Designing an antibody Fv against 8-oxo-dGTP diphosphatase

The target is an 8-oxo-dGTP diphosphatase from Pseudomonadota, an enzyme that hydrolyzes an oxidized nucleotide before it can enter DNA. The site combines several strands with neighboring loops, offering both hydrophobic side chains and exposed backbone.

Target sequence: MTLKLVVACILKDTQGRVLITQRPAGKFMEGFWEFPGGKIESGETPEKALMREIKEELGITLQEKDLIPYSFISYRYEEFHALIPVYFTTTWEGEVQGLELQQFCWITLDEISQFPMLPANQILVTRLIQDESFFLKN

Starting Fv: VH: EVQLVESGGGLVQPGRSLRLSCAASGFTFSKSIMHWVRQVPGKGLEWVSGINPTGSKKGYVKSVKGRFTISRDNAKNSLYLQMNSLRAEDTALYYCVKLFITGSGKIGFDSWGQGTLVTVSS VL: DIQMTQSPSTLSASVGDRVTITCRASQSVYQFLAWYQQKPGKAPKFLIYKVSNLYRGTPSRFSGSGDGTEFSLTISSLQPDDFATYYCLEVYRLPWTFGQGTKVEIK

Computed backbone of the complex, before any changes:
Amino acid sequence: MTLKLVVACILKDTQGRVLITQRPAGKFMEGFWEFPGGKIESGETPEKALMREIKEELGITLQEKDLIPYSFISYRYEEFHALIPVYFTTTWEGEVQGLELQQFCWITLDEISQFPMLPANQILVTRLIQDESFFLKN
Amino acid sequence: EVQLVESGGGLVQPGRSLRLSCAASGFTFSKSIMHWVRQVPGKGLEWVSGINPTGSKKGYVKSVKGRFTISRDNAKNSLYLQMNSLRAEDTALYYCVKLFITGSGKIGFDSWGQGTLVTVSS
Amino acid sequence: DIQMTQSPSTLSASVGDRVTITCRASQSVYQFLAWYQQKPGKAPKFLIYKVSNLYRGTPSRFSGSGDGTEFSLTISSLQPDDFATYYCLEVYRLPWTFGQGTKVEIK
């Protein structure tokens, strides 16, 4: 079965909110929400893929040194299996902009359950809530 | 103060073209998502098209896709709508609108021009 | 596409009345719902975002409620300035769709 390599980032602002983005029309599970990121291209490291995707989507610049490896999600969808290295950061250059006509929201972890998150991202939400000391300290 | 001023409307025959312009001031145009919304006289409102700040992503309502093209010139603080193959059902008042978005569901069209009328009639 | 249905289409009321306009979505739009006011010959005016939050300059007699598929706009004590047409707008997913409008007119 097809294996898909996807990188994702937890962006935490100074108010303790995380950023989620809506999947665009015409994509797998359109209208569902996810942590920002994208596919890792051939010859690309996960960190470089994340930096590229976040710049394109949100207009901010991440630096590799500010990316904290946080989690790894292995999730089976009906037609493919997703492998998702997940990074955490509180540091970036620029202000977040919605650069691709899709919605984005800064939300607290309490609010995130109100959104239809991709199944793999639900696993990540659960880990963040259970990992309160890490989330609050960083 | 945000100001949006549309121009380029008029009376045209079906199958012809028009180009609408919107001059923007009072905000950072190059960082704003911009839209066109139209209103048939005496009827409701319809979203027509939207464009991201760089112009790299564009959206259209199904009825105009392939016929209309949205564009922007950030150096001139201007938004455009090229309308080709016009039909009678395209007759409407066309508004240039600015998107208000701050995240967390705070979103809507907060600034509207006064509109420019397009009449498509034989 | 998401369809937005407003009711009533026209509402007759007197100054001082409490009026309520409803808006229904064909599928959940969660809290991504805005309200607009339009007077003849004028562009729509932004009233409410995120269901219940008053946009800057909106009088406190306006309020919104709802979530998911069912939404309401209430004017607690109708003023002469409030006779207008009101539109809901879902801002959940493109193409964004307006309700067909509710005209509030003097009885």

Binder residues carry H: or L: for the heavy or light chain, and target residues have no prefix. Numbering is sequential along each chain. Every structure here is a computed model, and every binding outcome is a prediction drawn from such models.

At the start, CDR-H2 lies against the loop spanning Leu99 to Leu101, while CDR-H3 meets the strand bearing Phe104 and Trp106. The light chain reaches Gln22, Gly31, Trp33, Gln103, Phe115 and Pro116. Each step makes a replacement in the best design so far.

1. H:Gly50→Trp comes out far behind in the prediction. This CDR-H2 glycine only grazes Leu101, and with tryptophan the complex cannot be modeled with confidence. There is probably too little room for an indole, and glycine stays.

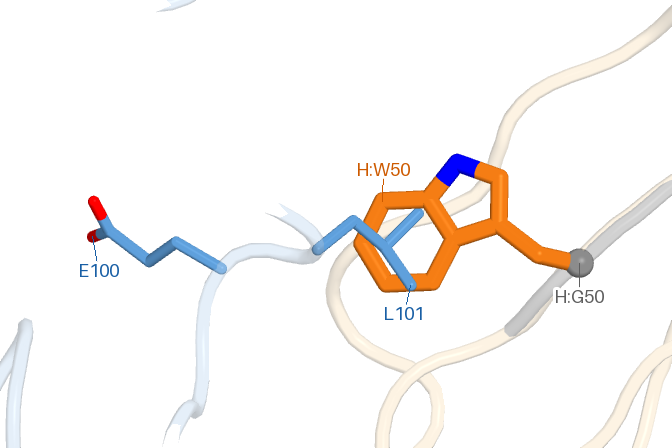
H:Gly50→Trp near Glu100 and Leu101, with the variant laid onto the earlier pose, the old residue gray, the new one orange and the target blue. The close-ups each come from a single predicted structure, whose polar contacts are dashed; the text counts only contacts that most of the models share.

2. With L:Arg93→Val, predicted affinity is higher. The CDR-L3 arginine makes only glancing contact with Gln22, Glu30 and Gly31, and valine still brushes Gln22 and Gly31. No new contact explains the gain, though a compact side chain may be easier to accommodate than a long, charged one. Valine is carried forward.

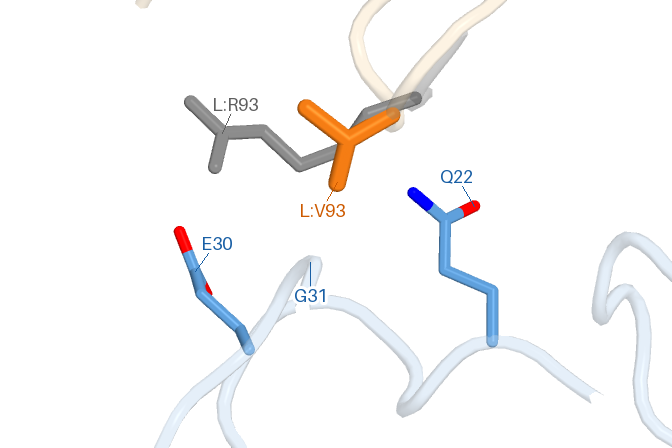
L:Arg93→Val beside Gln22, Glu30 and Gly31.

3. L:Phe32→Leu makes the design much less likely to bind, by the model. The CDR-L1 ring rests against Trp33, Gln103, Cys105 and Phe115, whereas the leucine variant has no reliable placement. Hydrophobicity alone seems insufficient for this partly aromatic patch, so phenylalanine remains.

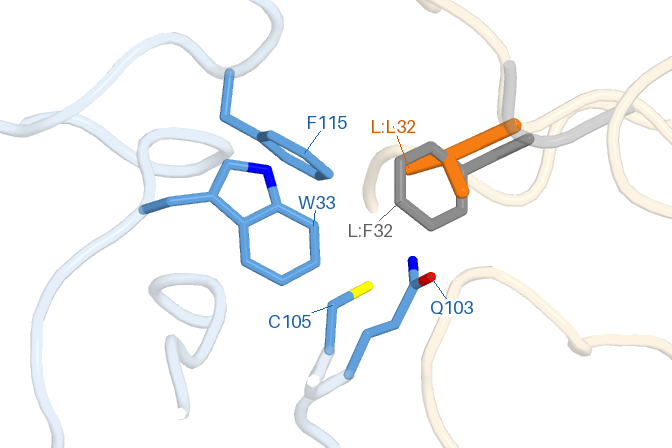
L:Phe32→Leu with Trp33, Gln103, Cys105 and Phe115.

4. H:Lys58→Ala leaves predicted affinity about the same. Either residue at this CDR-H2 position only skims Leu101. H:Asn52 and H:Lys57 lose their packing against that leucine at no evident cost. The lysine appears dispensable but is retained.

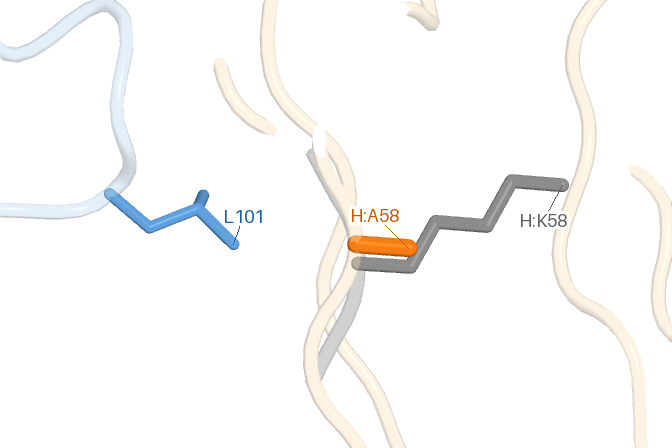
H:Lys58→Ala next to Leu101.

5. H:Lys106→Tyr outperforms the best design so far by a wide margin in silico. The CDR-H3 lysine has no stable partner on the target. Tyrosine lies along Gly98 and Leu101 through Phe104, hydrogen-bonding to the backbone of Gly98, Leu101 and Gln102, while its own backbone bonds to Gln103. Elsewhere, H:Ile33 now packs against Leu101, L:Val93 packs against Gln22 and L:Tyr92 hydrogen-bonds to Trp33, although H:Ile107 loses its packing with Gln103. The gain could reflect these contacts, removal of a poorly suited charge, or both. Tyrosine is adopted.

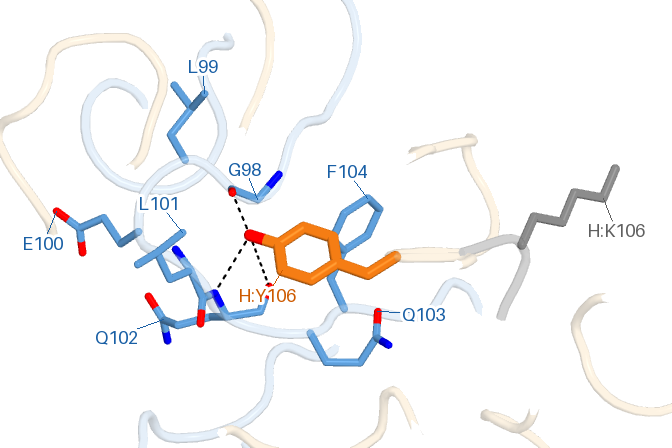
H:Lys106→Tyr along Gly98 to Phe104, with the old binder laid onto the new pose.

6. L:Phe32→Ile is expected to hurt. Where the ring covers Trp33, Gln103 and Cys105, isoleucine hardly reaches Gln103. H:Ile33, H:Asn52 and H:Lys57 also lose their packing against Leu101, while H:Lys31 gains a backbone hydrogen bond to Gln97 and H:Asn52 settles against Leu99. Together with the leucine result, this suggests that the patch prefers a broad, flat ring, and phenylalanine is kept.

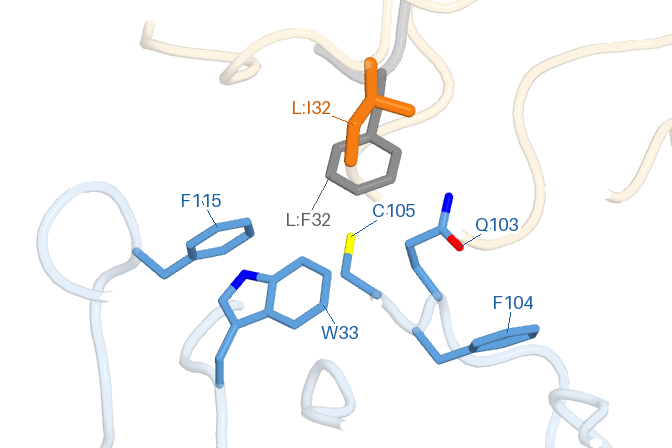
L:Phe32→Ile among Trp33, Gln103, Phe104, Cys105 and Phe115.

7. Predicted affinity is lower with H:Tyr106→Trp. Tryptophan covers the same target residues and keeps the backbone bond to Gln103, but the hydrogen bonds to Gly98, Leu101 and Gln102 disappear. H:Ile33 and H:Asn52 also slip off Leu101, and L:Phe32 off Cys105. The larger ring may disturb the surrounding fit, so tyrosine stays.

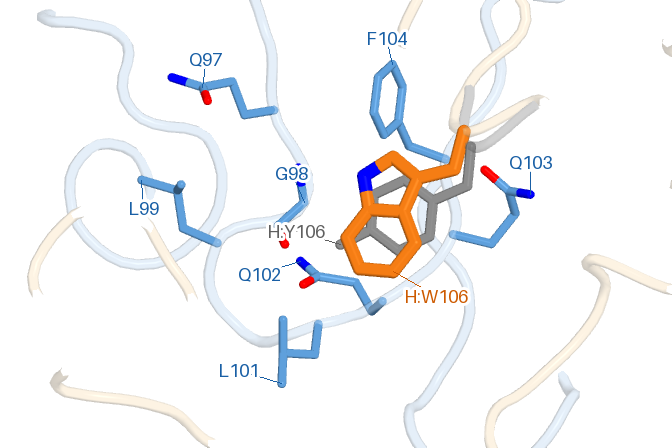
H:Tyr106→Trp beside Gly98, Leu101, Gln102, Gln103 and Phe104.

8. H:Gly50→Leu underperforms in silico. Leucine does pack against Leu101, but H:Ile33 and H:Asn52 cease to, and H:Tyr106 loses its hydrogen bond to that residue's backbone. As with tryptophan, added bulk seems to crowd this spot. Glycine is retained.

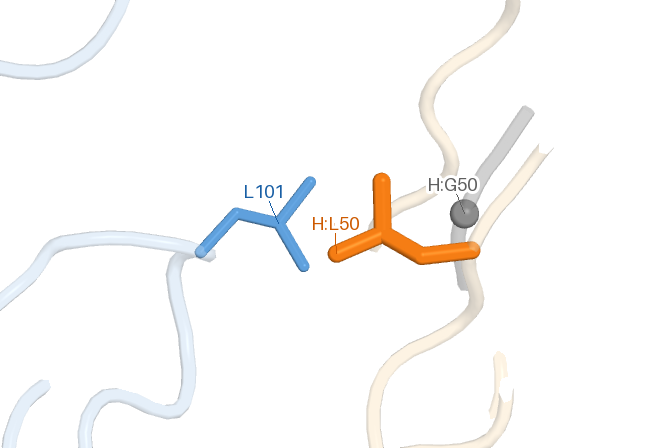
H:Gly50→Leu next to Leu101.

9. H:Gly105→Trp comes out behind in the prediction. The CDR-H3 glycine lightly touches Gln103 and Phe104, while tryptophan leans on Cys105 and Phe115, and L:Tyr92 gains packing against Gly31. In exchange, H:Ile101 loses its hold on Phe104 and H:Tyr106 its hydrogen bond to Gly98. The loop may need the small size or flexibility of glycine, which remains.

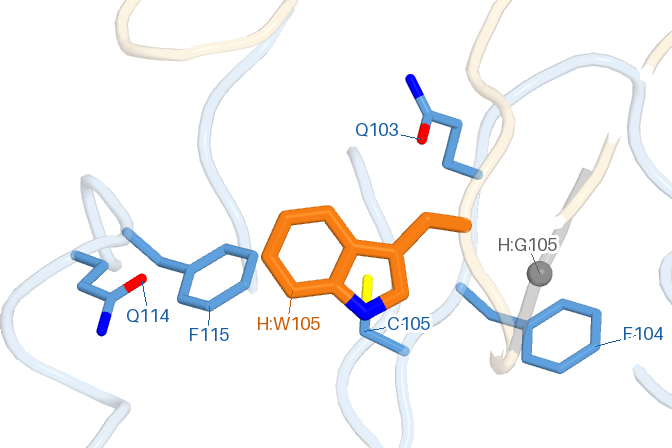
H:Gly105→Trp with Gln103, Phe104, Cys105, Gln114 and Phe115.

10. H:Tyr106→Asn comes out roughly level in the prediction. Asparagine keeps none of tyrosine's persistent contacts with the stretch from Gly98 to Phe104, so the contacts do not explain this result. The gain in step 5 may therefore owe much to removing lysine, and tryptophan's setback may stem more from bulk than from lost hydrogen bonds. The best design so far keeps tyrosine.

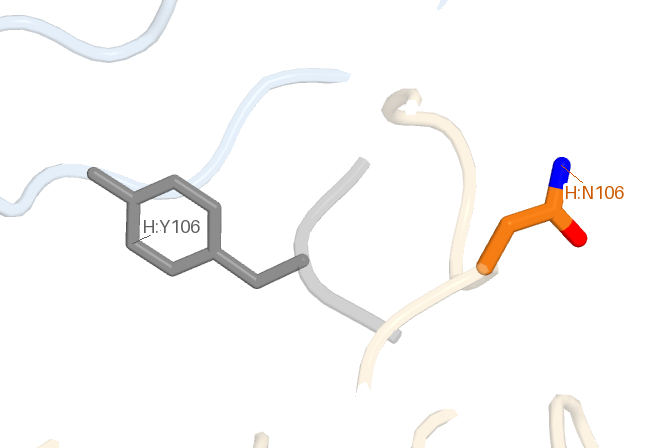
H:Tyr106→Asn, with the old binder laid onto the new pose and no target residue near enough to draw.

11. H:Lys58→Leu is expected neither to help nor to hurt. Like lysine and alanine, leucine sits at the fringe of Leu101, suggesting that this side chain matters little to the interface. Lysine stays.

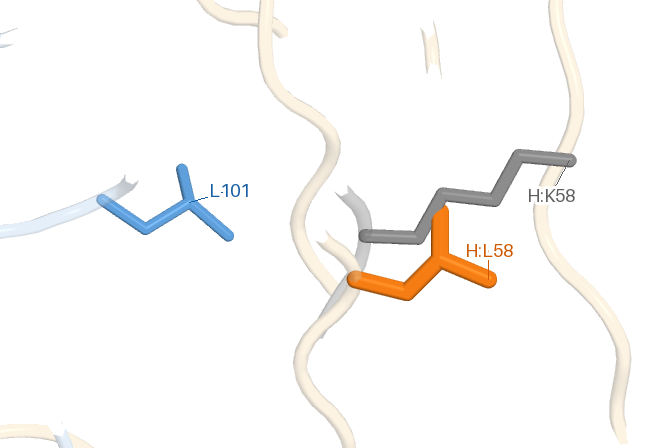
H:Lys58→Leu near Leu101.

12. With H:Asn52→Gln, predicted affinity is much lower. Both amides hydrogen-bond from CDR-H2 to the Leu99 backbone, but glutamine no longer packs against Leu101. Neither do H:Ile33 and H:Lys57, and H:Tyr106 trades its bond to the backbone of Leu101 for one to that of Glu100. A new salt bridge between H:Lys57 and Glu100 does not compensate. The extra methylene probably shifts how the target loop is seated, and asparagine is kept.

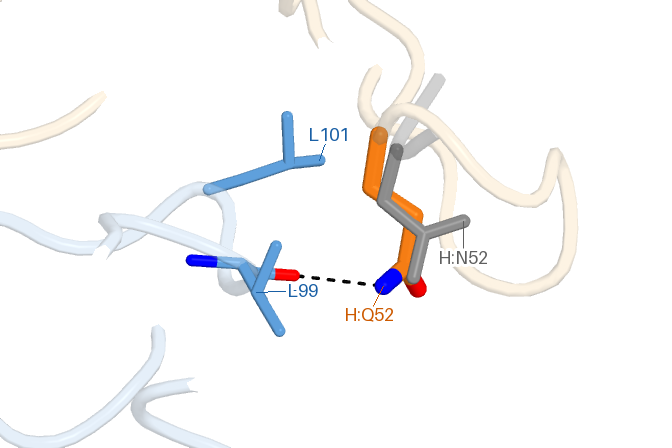
H:Asn52→Gln beside Leu99 and Leu101.

13. H:Ile51→Leu performs about equally in silico. Both isomers make only marginal contact with Leu101 from CDR-H2, so the change in branching seems unimportant to the target. Isoleucine remains.

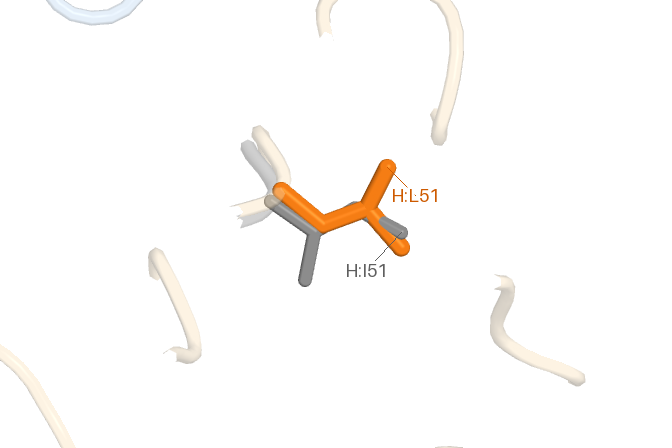
H:Ile51→Leu, with no target residue close enough to show.

14. L:Tyr30→Ile makes the design more likely to bind, by the model. The CDR-L1 tyrosine lies against Gln114, Phe115 and Pro116, and isoleucine keeps Gln114 and Phe115 while giving up the proline. A smaller hydrophobic group may fit this surface more comfortably, though the contacts alone do not show why. Isoleucine is carried forward.

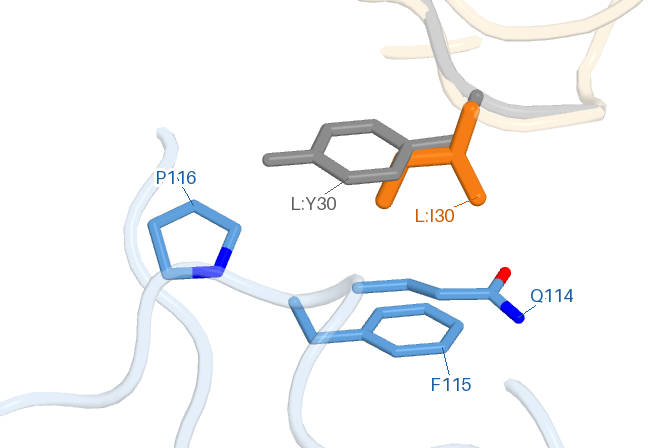
L:Tyr30→Ile with Gln114, Phe115 and Pro116.

15. H:Lys57→Thr brings no clear change in predicted affinity. Threonine preserves this CDR-H2 position's packing against Glu100 and Leu101 and removes a positive charge near the target's Lys27. That repulsion appears to cost little, and lysine stays.

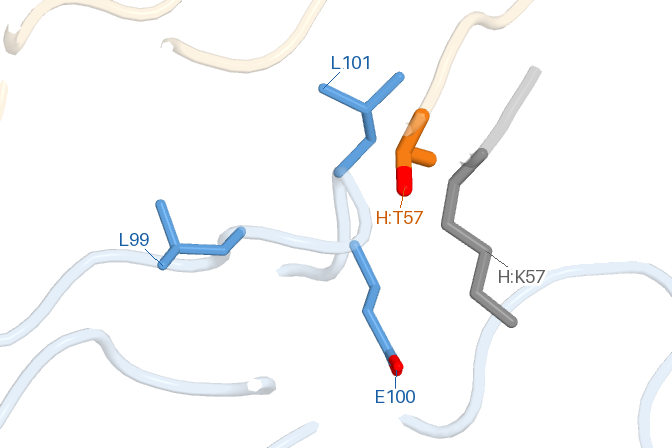
H:Lys57→Thr beside Leu99, Glu100 and Leu101.

The best design overall is H:Lys106→Tyr/L:Tyr30→Ile/L:Arg93→Val. It comes out far ahead of the start in the prediction, and its interface is modeled with confidence.

Final Fv: VH: EVQLVESGGGLVQPGRSLRLSCAASGFTFSKSIMHWVRQVPGKGLEWVSGINPTGSKKGYVKSVKGRFTISRDNAKNSLYLQMNSLRAEDTALYYCVKLFITGSGYIGFDSWGQGTLVTVSS VL: DIQMTQSPSTLSASVGDRVTITCRASQSVIQFLAWYQQKPGKAPKFLIYKVSNLYRGTPSRFSGSGDGTEFSLTISSLQPDDFATYYCLEVYVLPWTFGQGTKVEIK

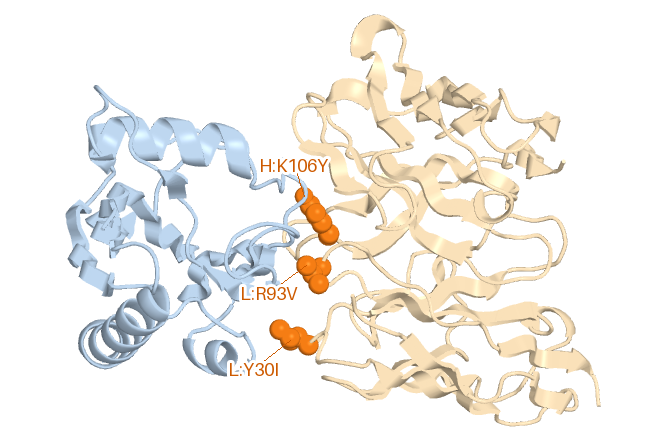
The whole final complex, with the target pale blue, the binder pale orange and the side chains that differ from the start as orange spheres.

For this target, the predictions favor a heavy chain that fits closely around Leu101 and bonds to the nearby backbone. H:Ile33, H:Asn52, H:Lys57 and H:Tyr106 surround that leucine, while H:Ile101 meets Phe104 and the H:Gly103 backbone bonds to Trp106. The shorter amide is preferred at H:52. At H:106 an uncharged residue with a polar tip does best, with asparagine matching tyrosine. H:51, H:57 and H:58 tolerate the replacements tried.

On the light chain, the predictions favor an aromatic L:Phe32 against Trp33, Gln103, Cys105 and Phe115, with compact, branched hydrophobic residues at L:30 and L:93. L:Val91 adds a hydrogen bond to Gln103, and L:Tyr92 bonds to Gln22 and Trp33. The models argue against aliphatic replacements at L:32, a longer amide at H:52, lysine or tryptophan at H:106, and bulky residues in place of H:Gly50 or H:Gly105, even when they make new contacts of their own.